Side-chain changes in a minibinder directed at an HTH psq-type domain-containing protein

The starting design was an 89-residue helical minibinder modelled against an HTH psq-type domain-containing protein, or possibly one domain of it.

Target sequence: MANRRPSHALTFNDAIEICELYLAGEFQNRIAAKFDVNPGRVSEVIKGRKFIGAMQQAIAKKQS

Starting binder: HLLKKKKRAKKILKQLEKFLKQMKEIFDENEEDFIEEYGDEAIEQLEESNEKNLSFFLQQAKDDPELRKEVKKRFKEVLEIMKEKIKNQ

The two are predicted to dock like this:
């Protein structure tokens, strides 16, 4: 059974959570620690280079 | 009530328009990095992201078949635009 432990296996739902935390003002290095990934991975998600649309979903949820 | 359903559909379509516009703008600004990151898998990654984003809006469309059809149509249109840009690189 795969734990959600591998630092390389972010999911789209993880990406949405990353964006929600960023929009709430959390520091990227703390977000990276929470998901056990390098801060560069967090930056890529926030910039939209990975999981295209995750930031827009986080924004839409905050505005609903 | 039909008025409430019509207002909800109009609100969802407005949100969808903004969502797709922003998503396409971000893709256009990051296209080279996206292609470099994914290589031959870039089309598959666009399709996977499209499924996740489509599902988000289909949940909001509930049991409104006309709205669901329109949501699917607009996502397909944007996906094809992005795929064509990758093919033209």
């Amino acid at each position: 059974m795969a734990n959600r432990r591998p630092s390389h296996a972010l999911t789209f739902n993880d990406a949405i959570e990353i964006c929600e935390l960023y929009l709430a003002g959390e520091f990227q290095n703390r977000i990276a620690a929470k998901f056990d990934v390098n801060p560069g991975r967090v930056s890529e998600v926030i910039k939209g280079r990975k999981f295209i649309g995750a930031m827009q979903q986080a924004i839409a949820k905050k505005q609903s | 009530h039909l008025l409430k359903k019509k207002k909800r559909a109009k609100k969802i379509l407005k949100q969808l328009e903004k969502f797709l516009k922003q998503m396409k703008e971000i893709f256009d600004e990051n296209e080279e990095d996206f292609i470099e990151e994914y290589g031959d898998e870039a089309i598959e990654q666009l399709e996977e992201s499209n499924e996740k984003n489509l599902s988000f809006f289909l949940q909001q469309a509930k049991d409104d078949p006309e709205l669901r059809k329109e949501v699917k149509k607009r996502f397909k249109e944007v996906l094809e635009i992005m795929k064509e840009k990758i093919k033209n690189q």

The binder's first helix ran along the target's Gly48–Gly53 loop and reached Gln56 and Gln57 in the following helix. Its second helix met the same loop, together with target Phe12, Gln57, Ala60 and Lys61. All structures and outcomes here were computed, and no affinity was measured. Mutations refer to the binder, and each mutant was made from and compared with the incumbent, the best design up to that point.

(1) The grip of F19L/F56L on the target was predicted to loosen greatly. Binder Phe19, in the first helix, had rested on target Gly53, Gln56 and Gln57, and Phe56, in the second, on target Gln57, Ala60 and Lys61. No reliable complex emerged. Leucine is hydrophobic but lacks a broad, flat face, which either site may have needed.

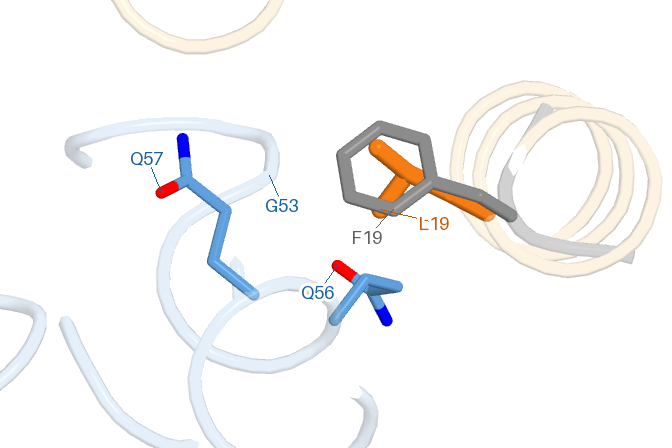
F19L overlaid on the earlier pose near target Gly53, Gln56 and Gln57, with the old side chain gray, the new one orange and target residues blue. Only one of the repeated predictions is pictured each time, with dashes for its possible hydrogen bonds; the discussion ignores those that don't recur across predictions.

(2) With K18R/F56R in place, the binder plausibly bound far worse, according to the model, and could not be placed with confidence. Binder Lys18 had only grazed target Gln63 and kept its charge. Replacing Phe56 with a cation near target Lys61 seemed the likelier cause.

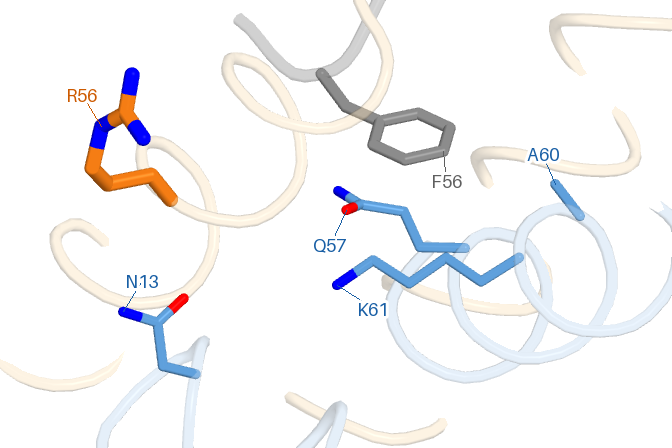
F56R overlaid on the earlier pose near target Gln57, Ala60 and Lys61.

(3) Q22F/F27L was expected to bind less avidly than the incumbent. In the first helix, Gln22 had lain against target Gln56, while Phe27 brushed target Ile52. Adding a ring at the polar contact or removing the other ring could have been responsible, but the mutant's position was too uncertain to tell.

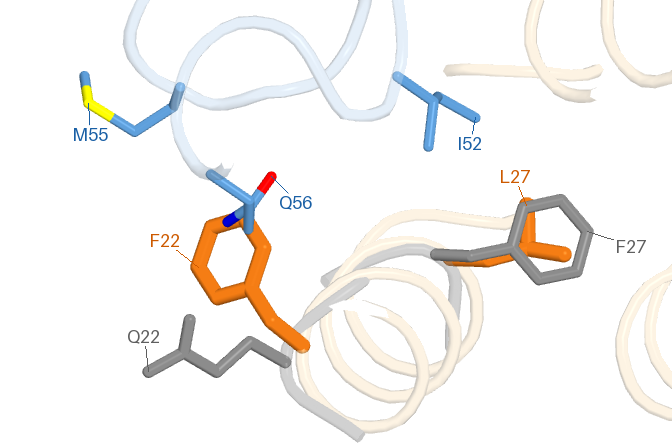
Q22F/F27L overlaid on the earlier pose near target Ile52, Met55 and Gln56.

(4) Were F34D/F56H made, predicted binding would probably be severely compromised. No dependable arrangement was found. Aspartate put a charge where binder Phe34 had covered the hydrophobic target Ile52, and histidine offered a smaller, more polar ring at position 56. Either could have weakened the packing.

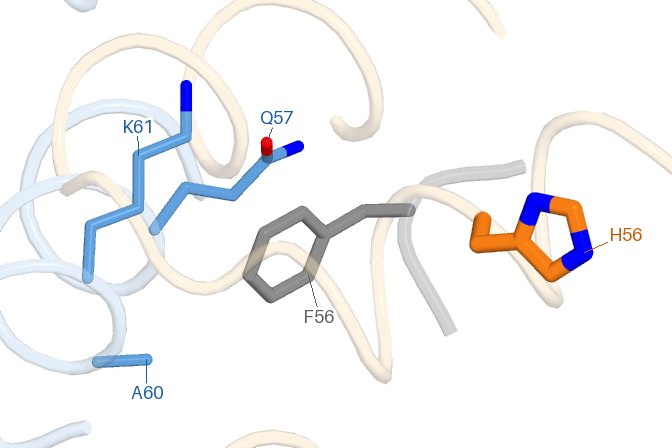
F56H overlaid on the earlier pose near target Gln57, Ala60 and Lys61.

(5) The modelled grip of S49Y/K52L loosened sharply, leaving no trustworthy pose. In the second helix, Ser49 had lightly touched target Phe12, Phe51 and Ile52. Binder Lys52 had leaned on target Phe12 and hydrogen-bonded through its backbone to target Gln57. A rigid tyrosine may have crowded the site, or leucine may have replaced the long lysine chain poorly.

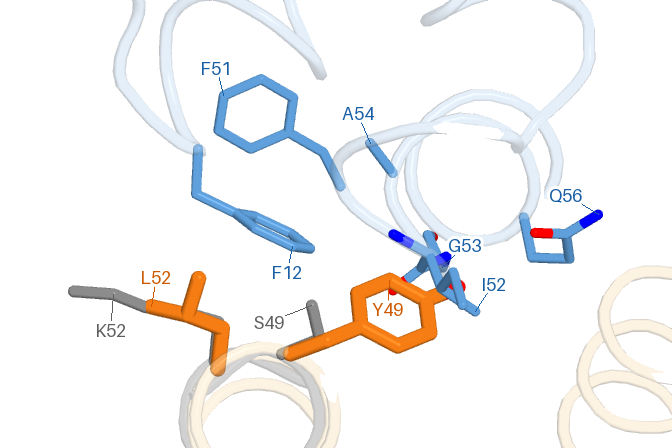
S49Y/K52L overlaid on the earlier pose near target Phe12, Phe51 and Ile52.

(6) With I26T/K62G in place, the binder was predicted to bind better, and this mutant became the incumbent. The smaller, more polar Thr26 sat against target Gly48 as isoleucine had, while position 62, in a binder loop, made no lasting target contact before or after. These contacts did not explain the gain.

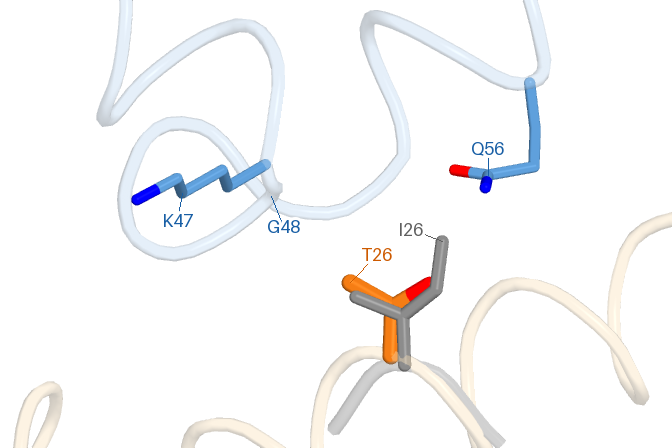
I26T with target Lys47, Gly48 and Gln56.

(7) D33R/N53S was expected to bind far less avidly than the incumbent, and its placement was unresolved. Binder Asp33 had adjoined target Arg49, where another arginine would invite repulsion. Binder Asn53 had lain on target Gly53, hydrogen-bonding to target Gln57 and the Ile52 backbone, a span perhaps too long for serine.

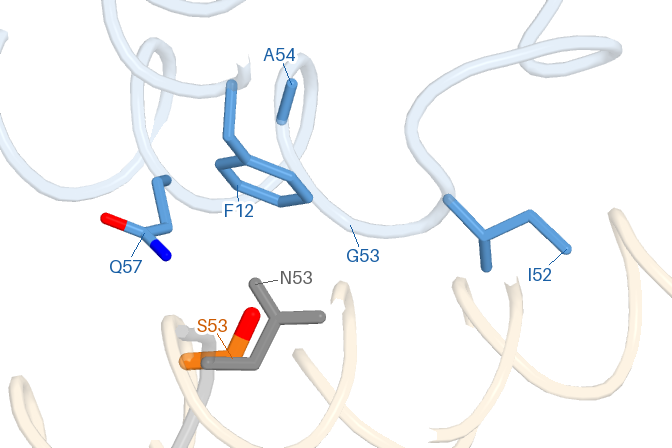
N53S overlaid on the earlier pose near target Ile52, Gly53 and Gln57.

(8) Were F34L/L46K made, computed binding would probably suffer greatly. Binder Phe34 had packed against target Ile52, which Leu46 in the second helix just reached. No convincing complex formed, possibly because the mutations thinned the hydrophobic cover there and added a charge near a basic loop.

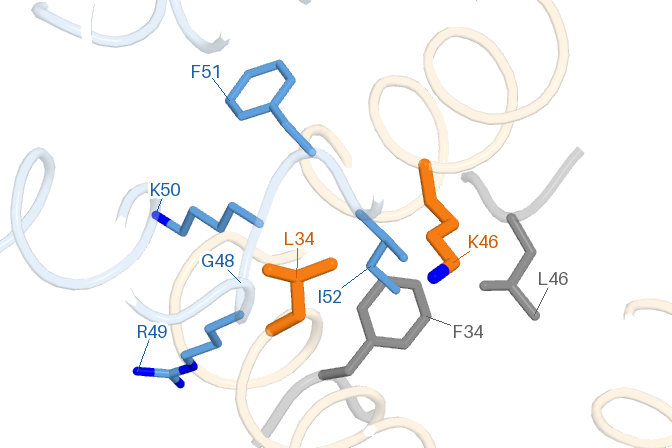
F34L/L46K overlaid on the earlier pose near target Arg49, Lys50 and Ile52.

(9) The predicted grip of F19Y/F56M slackened drastically, and the model settled on no credible pose. Tyrosine added a hydroxyl to the binder ring facing target Gln56 and Gln57, while methionine removed the ring beside target Ala60 and Lys61. Their effects could not be separated.

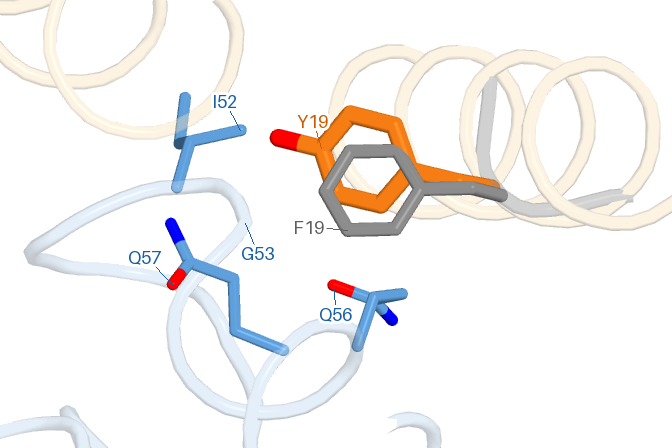
F19Y overlaid on the earlier pose near target Gly53, Gln56 and Gln57.

(10) With F19M alone, the binder plausibly bound far worse in the model. Met19 still touched target Gln56 but lost phenylalanine's contacts with Gly53 and Gln57, and binder Asn30 lost a hydrogen bond to the target Lys47 backbone. This single mutation suggested that the phenyl ring helped seat the first helix.

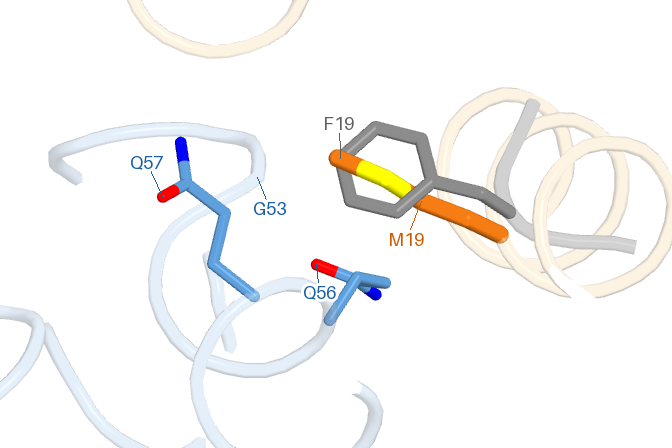
F19M with target Gly53, Gln56 and Gln57.

(11) E37D was expected to bind more avidly than the incumbent, and replaced it. Like the glutamate, Asp37 in the first helix formed salt bridges with target Arg49 and Lys50, and binder Tyr38 now also lay against that lysine. The shorter acid may have let the helix settle closer while preserving the charge pairing.

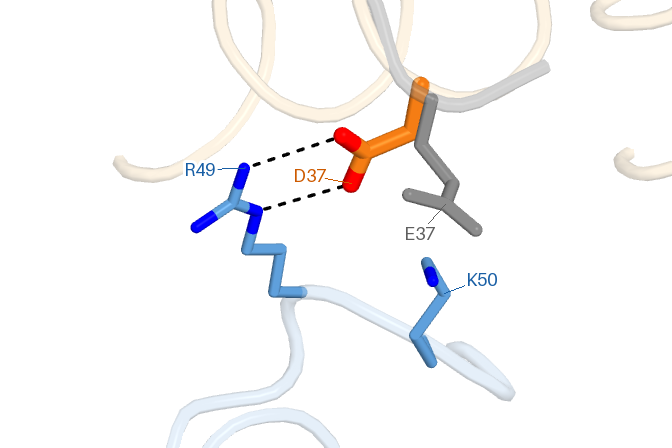
E37D with target Arg49 and Lys50.

(12) Were F27L/F56Y made, predicted binding would probably be compromised. Binder Leu27 still met target Ile52, and Tyr56 retained target Gln57, Ala60 and Lys61. Binder Phe19 even gained contact with target Gly53, as did Met82 with target Ile52, so the contacts left the decline unexplained.

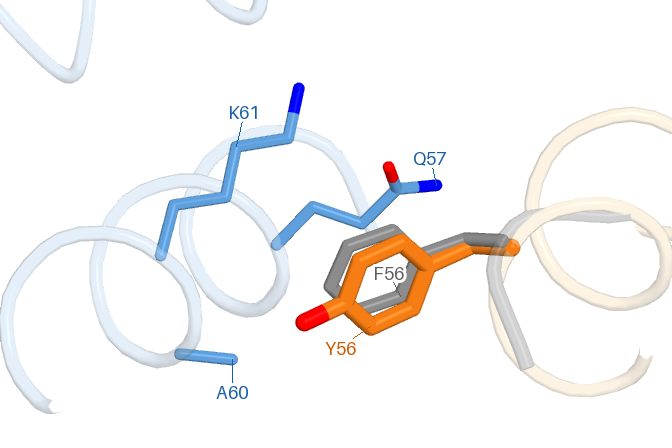
F56Y with target Gln57, Ala60 and Lys61.

(13) The computed grip of F27Y/N53H loosened greatly. Binder Tyr27 stayed on target Ile52, and His53 kept the asparagine's hydrogen bonds while also reaching target Phe12. However, the binder shifted, and the backbone of its Lys52 lost the bond to target Gln57. The added bulk at either position may have displaced it.

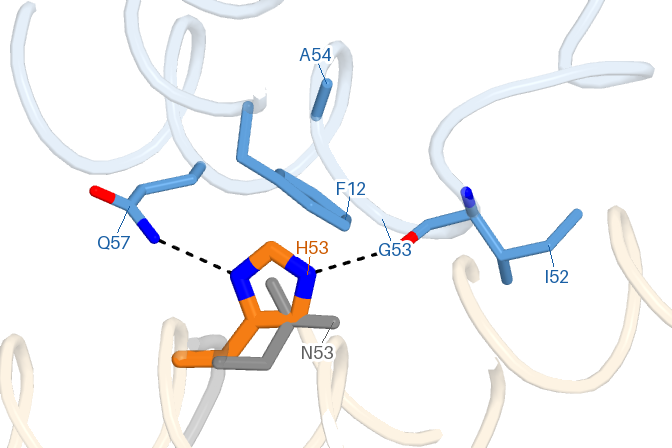
N53H with target Phe12, Ile52, Gly53 and Gln57.

(14) With Q22G in place, the binder plausibly bound about as well in the model, and the incumbent stood. Side-chain packing against target Gln56 gave way to a hydrogen bond from the binder backbone, suggesting that a long side chain was dispensable here.

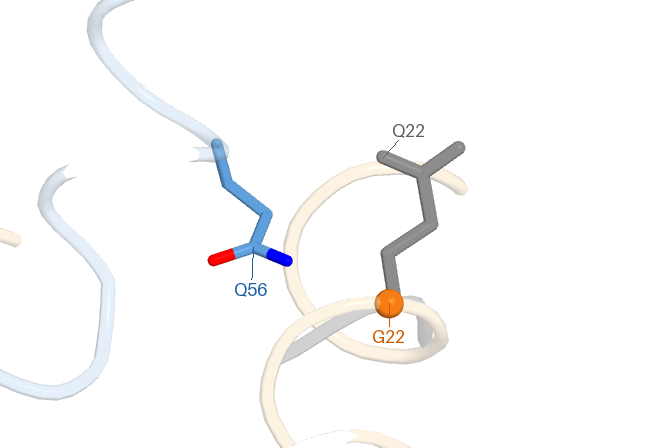
Q22G with target Gln56.

(15) M23I was expected to bind much as the incumbent did, and was not retained. In the first helix, Met23 had touched target Ile52 and Gly53, whereas isoleucine kept only the former. Hydrophobic contact with target Ile52 apparently sufficed.

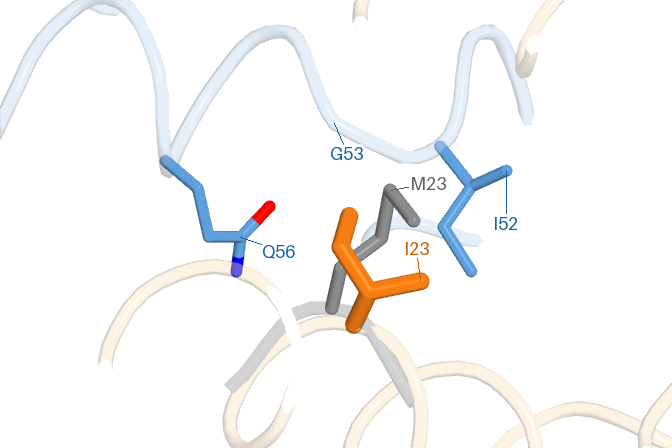
M23I with target Ile52, Gly53 and Gln56.

(16) Were Q22S/S49Q made, predicted binding would probably be improved, and this mutant became the incumbent. Binder Ser22 added a hydrogen bond to target Gln56. Binder Gln49 nestled against target Phe12 and Phe51 and hydrogen-bonded to the backbone of Lys50 and Ile52, which serine had not done. Binder Phe34 gained contact with target Lys50, and Tyr38 bonded to that lysine's backbone. The new polar pairings offered a likely explanation, though neither mutation was tested alone.

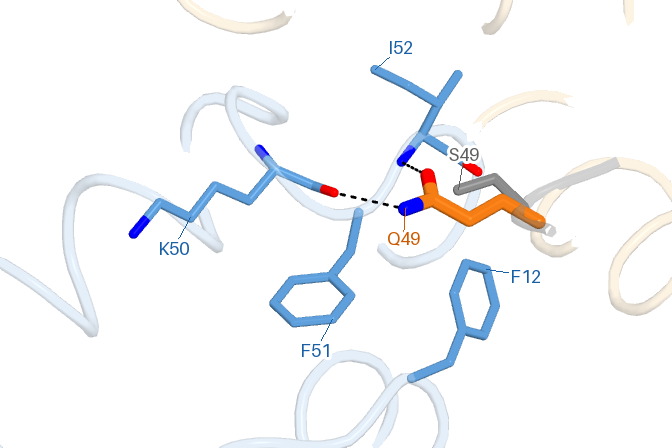
S49Q with target Phe12, Lys50, Phe51 and Ile52.

The best design overall thus carried Q22S/I26T/E37D/S49Q/K62G. It was predicted to bind far better than the starting design, with a confidently modelled interface in which binder Thr26 also hydrogen-bonded to target Gln56.

Final binder: HLLKKKKRAKKILKQLEKFLKSMKETFDENEEDFIEDYGDEAIEQLEEQNEKNLSFFLQQAGDDPELRKEVKKRFKEVLEIMKEKIKNQ

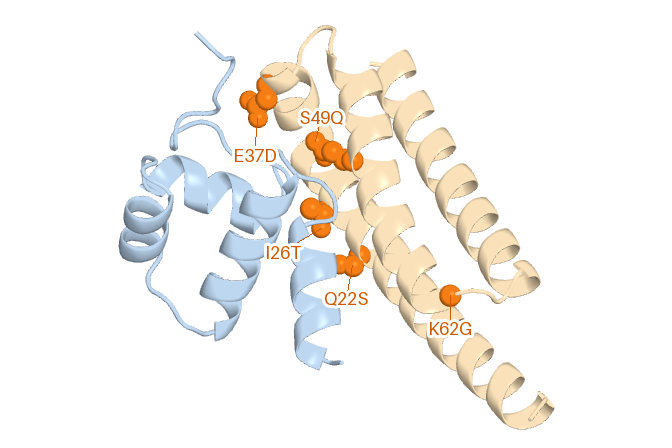
The final complex, with the target pale blue, the binder pale orange and side chains that differ from the start as orange spheres.

The predictions favored phenylalanine at binder positions 19 and 56, against the target helix bearing Gln56 and Gln57, and hydrophobic cover for target Ile52 from binder Met23, Phe27 and Phe34. Only for Phe19 was the ring's value isolated, although every mutant that replaced Phe27, Phe34 or Phe56 fared worse, and position 23 tolerated isoleucine. Around this packing, they favored the short acid Asp37 facing the target's basic loop, small hydroxyl-bearing residues at binder positions 22 and 26 near target Gln56, and amides at 30, 49 and 53 bonding to the target backbone. They argued against losing the phenyl rings and, less certainly because the mutations came in pairs, against positive charge near target Arg49 or Lys61 and new rings at binder positions 22, 49 and 53.